# Side-chain swaps in a minibinder against an Acidobacteriota SLH domain-containing protein

The surface covered by the binder was a largely hydrophobic helical face of an SLH domain-containing protein from Acidobacteriota, bordered by loops and charged residues. The starting design, a 70-residue minibinder, laid two helices across it. All structures and effects on binding described here came from computation, not experiment.

Target sequence: MPETPKEKLKKMTAWSSDPVLTEAEVDELLGQSSLMDAAGLGPLDEQWTPTYDLNAAAAAGWMIKAGRASELTEVDPPGSGIMTSQVFQNCLTLARVYRAKVRMSLSVR

Starting binder: DDDDKREILRFIRRLIRFTNKIIQFLIKMLARRGDGDDDDEDEIIEDMIVIAQKINQQLIKLFKEVERSQ

Here is the predicted structure of the unmutated complex.
């Protein structure tokens, strides 16, 4: 069975791993990353072929997780500051990796 | 005993640091571009990152549980 764009985004963001993303947040990230399809149709057209910049959506998802990781560092620091800081830094780094992968060709000039 | 507890916590912290190094290595692999920009390879690396993060989560949870215990 082919993987849906939503299933792909869930994997790219490790949505079920702390800091988690909700189903609604994944839907919002996907919607915000909508692209015009090959026929030039946008998401408001009923004949639009769902087309997304998944790298942009994943970058945004990891930024949300980074913000949540920074909150965990503040709330629960019992000698674990390095460990929670590493979670935060990994989230930021993944956001930057996916941002760098954003493809200009998906937004045809 | 407190000495045993400290030794266990030290060991778990070492495992957390090791798992984080694996995660950082996988992130570096995912960051590669050019002709090696293969969606199948990226998917495998992404799967490995998901697994490594779950292990890291469980280790951090274990650390906190041991820290609270008597």
């Amino acid at each position: 069975m082919p993987e849906t764009p939503k299933e792909k985004l869930k994997k790219m963001t490790a949505w079920s791993s702390d800091p988690v993303l909700t189903e609604a947040e994944v839907d919002e990230l996907l919607g915000q990353s909508s692209l015009m399809d090959a026929a030039g149709l946008g998401p408001l057209d009923e004949q639009w072929t769902p087309t997304y910049d998944l790298n942009a959506a994943a970058a945004a998802g990891w930024m949300i997780k980074a913000g949540r990781a920074s909150e965990l560092t503040e709330v629960d620091p019992p000698g674990s500051g390095i460990m929670t800081s590493q979670v935060f830094q990994n989230c930021l780094t993944l956001a930057r990796v996916y941002r760098a992968k954003v493809r200009m060709s998906l937004s045809v000039r | 005993d407190d000495d045993d507890k400290r030794e266990i916590l030290r060991f778990i912290r070492r495992l957390i640091r090791f798992t984080n190094k694996i995660i950082q290595f996988l992130i570096k692999m995912l960051a590669r571009r050019g002709d090696g920009d293969d969606d199948d390879e990226d998917e495998i690396i992404e799967d490995m990152i998901v697994i490594a993060q779950k292990i890291n989560q469980q280790l951090i949870k274990l650390f906190k549980e041991v820290e609270r215990s008597q």

In each round, a script made one or two swaps in the parent, the best design up to that point.

## Along the target helix from I82 to K101

Round 1 swapped I to W at position 27 and E to D at position 43. Binder I27 had packed against target N90, T93 and L94, while E43 formed a salt bridge with target K11 and lay near target E3. The variant was predicted to bind far more loosely and was dropped. It could not be placed reliably on the target; the bulky indole may have crowded the helix, or the shorter acid fallen short of the lysine.

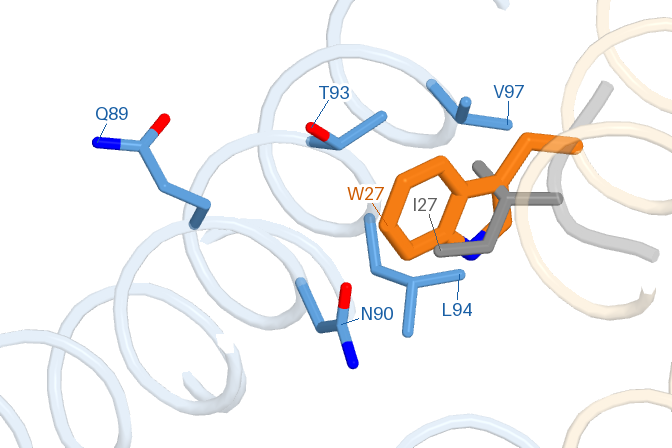
I to W at position 27 near target N90, T93 and L94, with the old side chain gray, the new one orange and target residues blue. These views use one predicted model apiece and draw its polar contacts as dashes; some don't hold up in repeat predictions, and the text doesn't count them.

Round 2 swapped R to D at position 17, where the arginine had made no lasting contact. Modelled in complex, this was seemingly a stronger binder, and it became the parent. D17 hydrogen-bonded to target Q86, and binder R13 now rested on target I82. A short carboxylate probably suited the glutamine's amide better than a long, mobile cation.

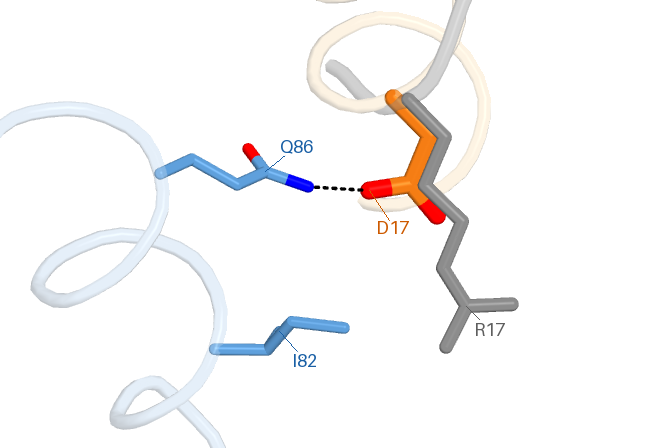
R to D at position 17, with target I82 and Q86.

Round 3 swapped R to E at position 13 and L to F at position 30. R13 had touched target I82; L30 had packed against target V97, Y98 and K101, with a backbone hydrogen bond to the last. In predicted binding, this was a large step backward, and the parent stood. No dependable complex emerged, so neither charge reversal nor ring bulk could be singled out.

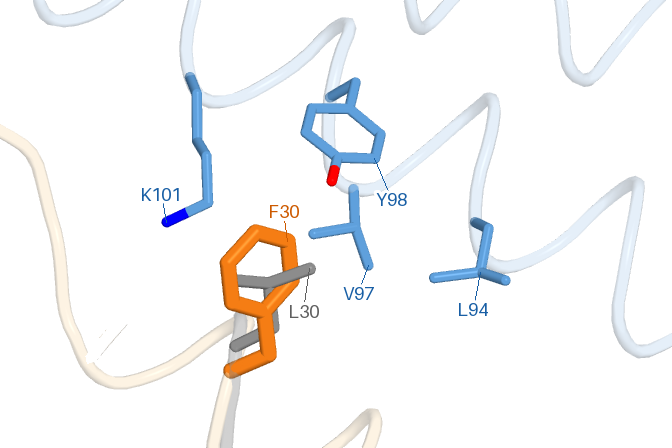
L to F at position 30, with target V97, Y98 and K101.

Round 4 swapped R to W at position 13, again at the contact with target I82, and E to Y at position 46, which had lain against target M12 and hydrogen-bonded to target Y98. The computed verdict was strongly unfavorable, and both were discarded. The binding geometry was uncertain, perhaps because rigid rings fitted poorly where flexible, charged chains had sat.

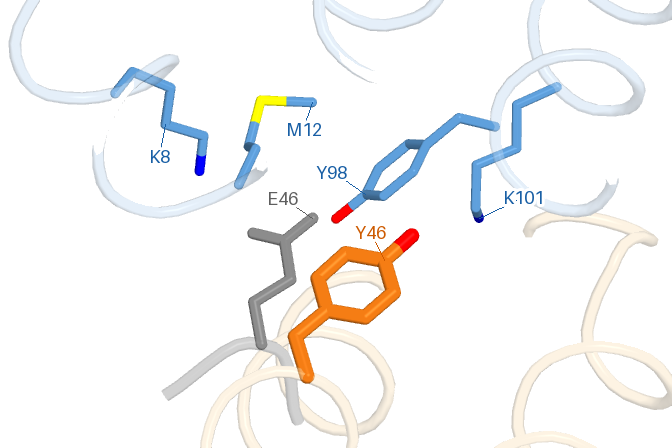
E to Y at position 46, with target M12 and Y98.

## The acidic loops and the helix margins

Round 5 swapped Q to K at position 57 and K to R at position 64. Q57 had packed on target D18 and hydrogen-bonded to its backbone, and K64 had paired with target D76. Binding was expected to fall sharply, so the parent remained. R64 kept the salt bridge, whereas K57 touched D18 without the hydrogen bond. The amide may have mattered more than an opposing charge, although the swaps were not separated.

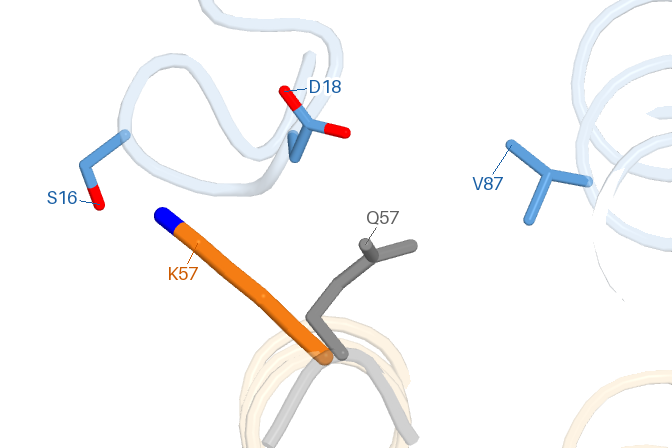
Q to K at position 57, with target S16 and D18.

Round 6 swapped A to Y at position 31, which had packed against target V97. The prediction was for a looser binder, and alanine stayed. Tyrosine still touched V97 but found no new partner, suggesting that this position offered little to a large ring.

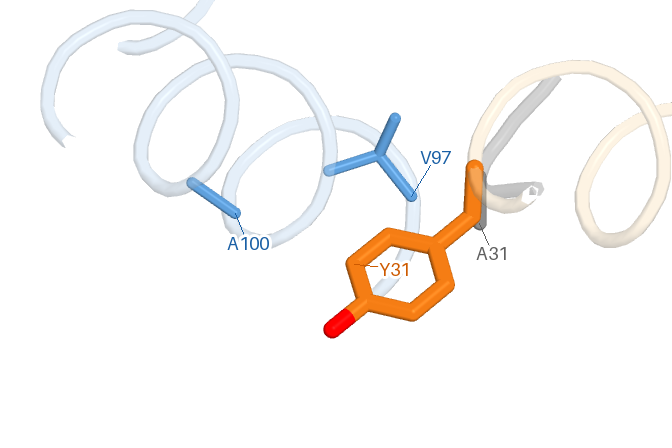
A to Y at position 31, with target V97 and A100.

Round 7 swapped N to M at position 20 and G to L at position 34. N20 had lain against target Q86 and hydrogen-bonded to target N90; G34, in the binder's loop, had no persistent contact. The modelled variant appeared much weaker and was set aside. Its position on the target was unresolved. Methionine lacked asparagine's hydrogen-bonding groups, and leucine may have restricted the loop.

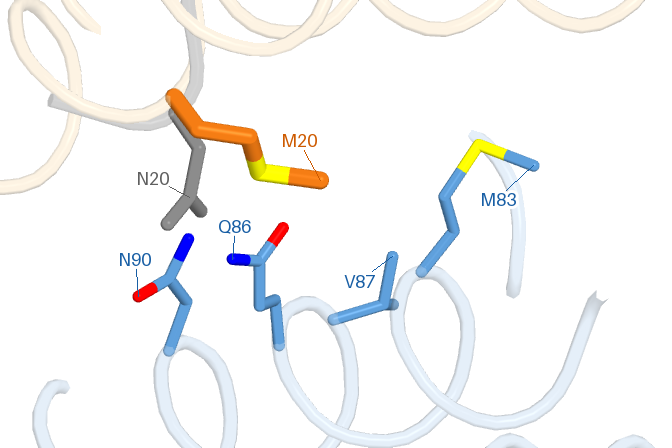
N to M at position 20, with target Q86 and N90.

Round 8 swapped Q to E at position 24, which had grazed target N90, and D to N at position 42, which had formed a salt bridge with target K101. For computed binding, this was a major setback, and neither was kept. E24 remained marginal, and N42 only brushed K101, making the lost charge pair a plausible cause.

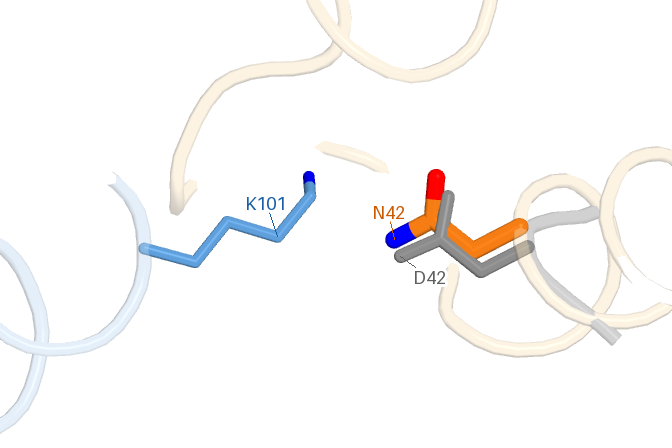
D to N at position 42, with target K101.

## The M83 patch and the K101 edge

Round 9 swapped R to E at position 33, a loop residue without a stable contact, and F to W at position 63, which had packed on target M83. The predicted effect on binding was favorable, and the variant became the parent. W63 covered target G79 and S80 as well as M83, while E33 just reached target K101. Broader packing, removal of a positive charge near the lysine, or both could have helped.

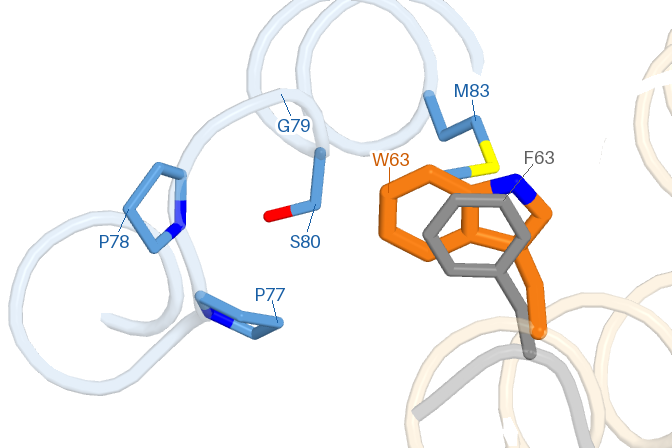
F to W at position 63, with target G79, S80 and M83.

Round 10 swapped N to D at position 20 and D to E at position 42. N20 had contacted target Q86 and N90, and D42 had paired with target K101. Binding was expected to increase, and both swaps were carried forward. D20 retained the packing and the hydrogen bond to N90, and E42 retained the salt bridge, so the contacts did not explain the gain.

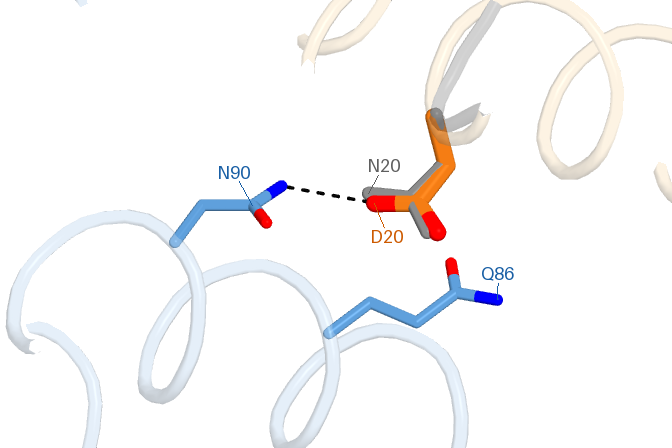
N to D at position 20, with target Q86 and N90.

Round 11 swapped I to F at position 27 and R to F at position 68. I27 had packed against target N90 and L94; R68 had rested on target P77 and hydrogen-bonded to the backbone of target V75. The variant was computed to be far looser and was dropped. As with tryptophan at position 27, no reliable arrangement was found. Aromatic bulk may have fitted badly there, but F68 also lacked arginine's side-chain donors.

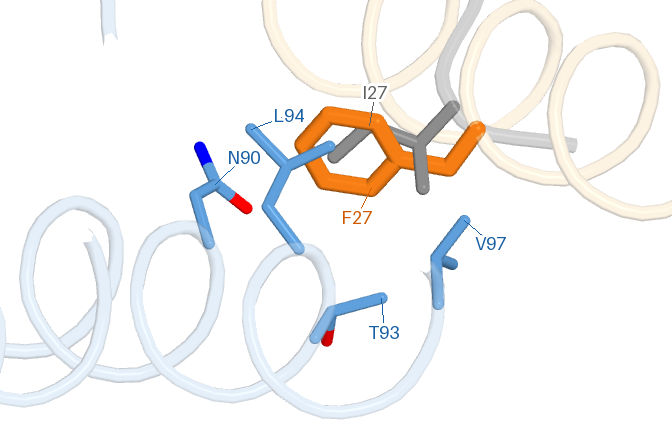
I to F at position 27, with target N90, T93 and L94.

Round 12 swapped I to L at position 49 and I to T at position 60, which had packed on target L94 and M83, respectively. In the model, binding seemed about the same, and the parent was retained. Both contacts became faint, and binder E67 left target P77. New hydrogen bonds from binder K54 and Q57 to target S16 and D18, with binder E46 packing on target K11, may have compensated.

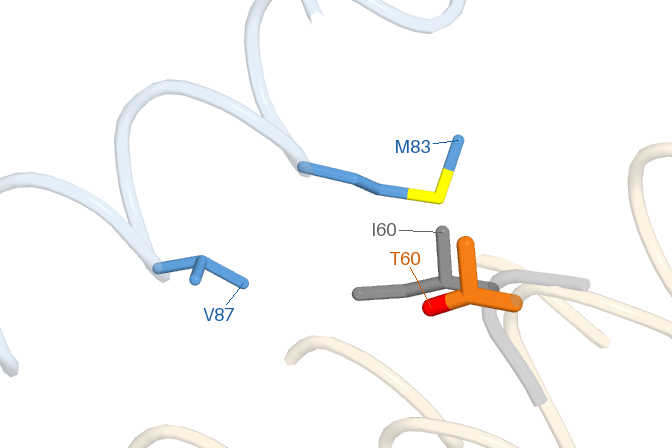
I to T at position 60, with target M83 and V87.

## Across the face from M83 to W62

Round 13 swapped I to Y at position 16 and Q to N at position 53, which had packed against target M83 and W62, respectively. Predicted binding took a large step backward, and the parent stood. Y16 packed on target M83 and Q86 and hydrogen-bonded to the M83 backbone, but N53 only skimmed target A14, S17 and W62. Binder D17, I23 and W63 lost their contacts with target Q86, N90 and G79, respectively, suggesting that the helices had shifted.

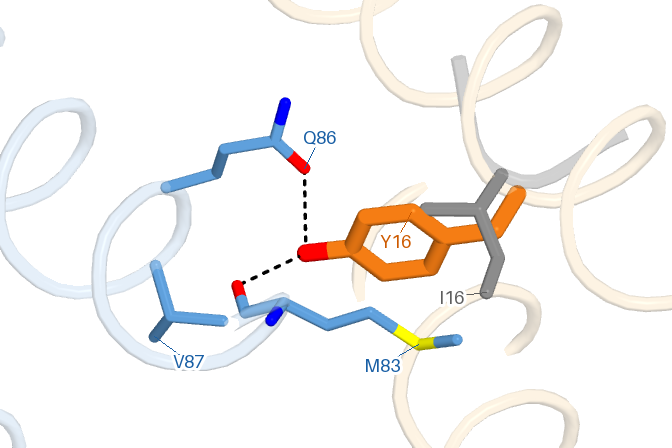
I to Y at position 16, with target M83 and Q86.

Round 14 swapped E to W at position 33 and W to L at position 63. E33 had made a backbone hydrogen bond with target K101, and W63 had covered target P77, G79, S80 and M83. The modelled result was strongly unfavorable, and both were rejected. W33 kept the backbone bond, but L63 reached only M83, and binder R13, D17 and I23 lost contacts. Leucine was probably too small to span this patch, although losing the acid at position 33 may have contributed.

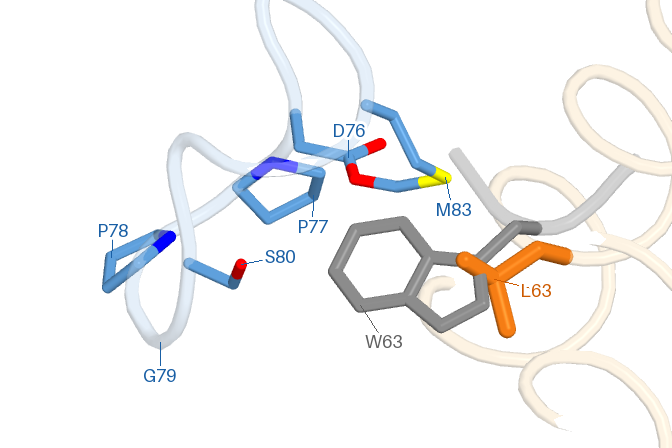
W to L at position 63, with target P77, G79, S80 and M83.

Round 15 swapped I to R at position 23, which had packed on target N90, and D to N at position 47, which had formed a salt bridge with target K11. Binding was expected to decrease greatly, leaving the parent unchanged. The complex could not be modelled with confidence; a charge at a packing position and neutralization of the acid were both possible causes.

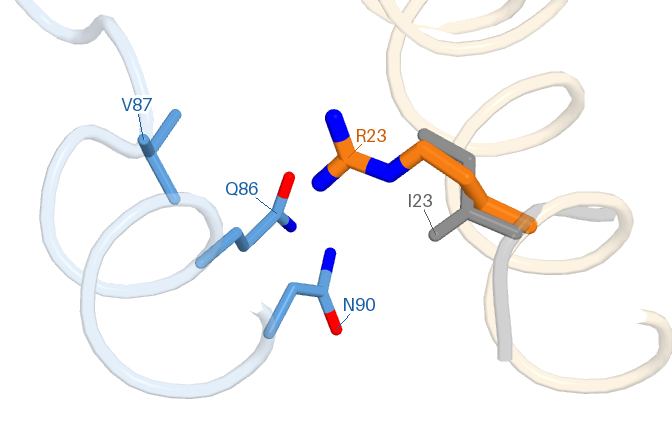
I to R at position 23, with target Q86, V87 and N90.

Round 16 swapped V to A at position 50 and Q to M at position 53, which had packed against target A14 and W62, respectively. The variant was predicted to bind more tightly and became the parent. Both contacts persisted. Binder E43 and E46 gained packing on target K11 and M12, and binder K54 hydrogen-bonded to target S16, while binder D47 lost its salt bridge to K11. Methionine may have suited the indole better, and alanine may have let the helix settle closer.

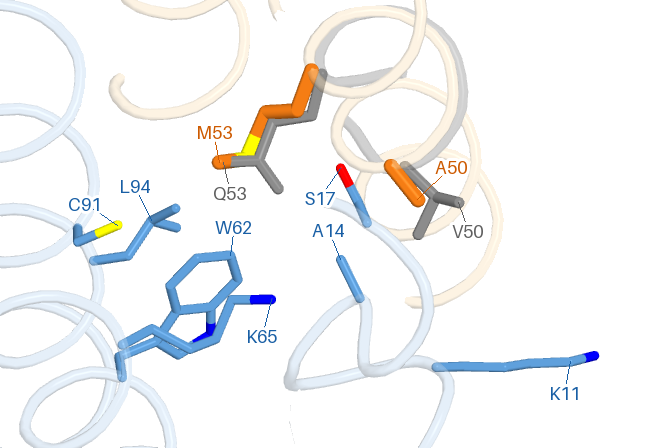
V to A at position 50 and Q to M at position 53, with target A14 and W62.

## The resulting interface

The best design combined the swaps from rounds 2, 9, 10 and 16. It had a confidently modelled interface and was predicted to bind far better than the starting design.

Final binder: DDDDKREILRFIRRLIDFTDKIIQFLIKMLAREGDGDDDDEEEIIEDMIAIAMKINQQLIKLWKEVERSQ

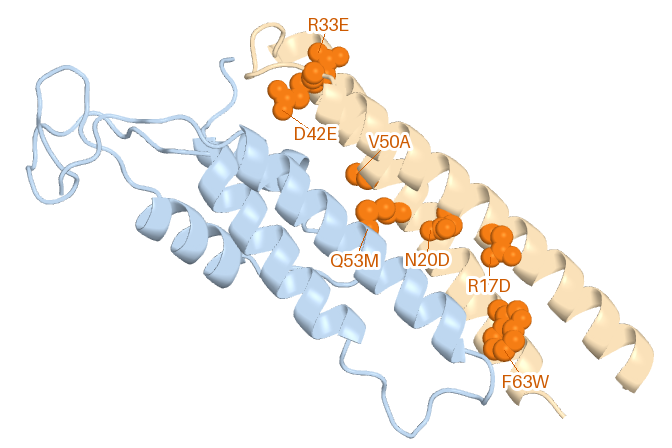
The final complex, with the target pale blue, the binder pale orange and side chains that differ from the start as orange spheres.

## What the target favored

The predictions favored aliphatic binder residues along the target's helical face: I16 and I60 at M83, I23 and I27 at N90, I49 at L94, and L30 and A31 at V97. Weaker packing at positions 49 and 60 was tolerated. The preferred design also placed a broad tryptophan at position 63 over target G79, S80 and M83, a methionine at 53 against target W62, and a small alanine at 50 against target A14.

Around this core, the models favored short acids at binder positions 17 and 20 for target Q86 and N90, and acids at 33, 42 and 43 toward target K101 and K11, although the E42 salt bridge was absent from the final model. Binder E46, K54 and Q57 supplied hydrogen bonds to target Y98, S16 and D18, while binder K61, K64 and R68 paired with target D18 or D76.

The predictions argued against tyrosine at binder position 31 and, less directly, against aromatics at 16, 27, 30 and 46, neutralized acids at 42 and 47, loss of hydrogen bonding at 20 or 57, and smaller side chains at 53 or 63. Only the swaps at positions 17 and 31 were made alone, so the other preferences remained inferences from paired changes.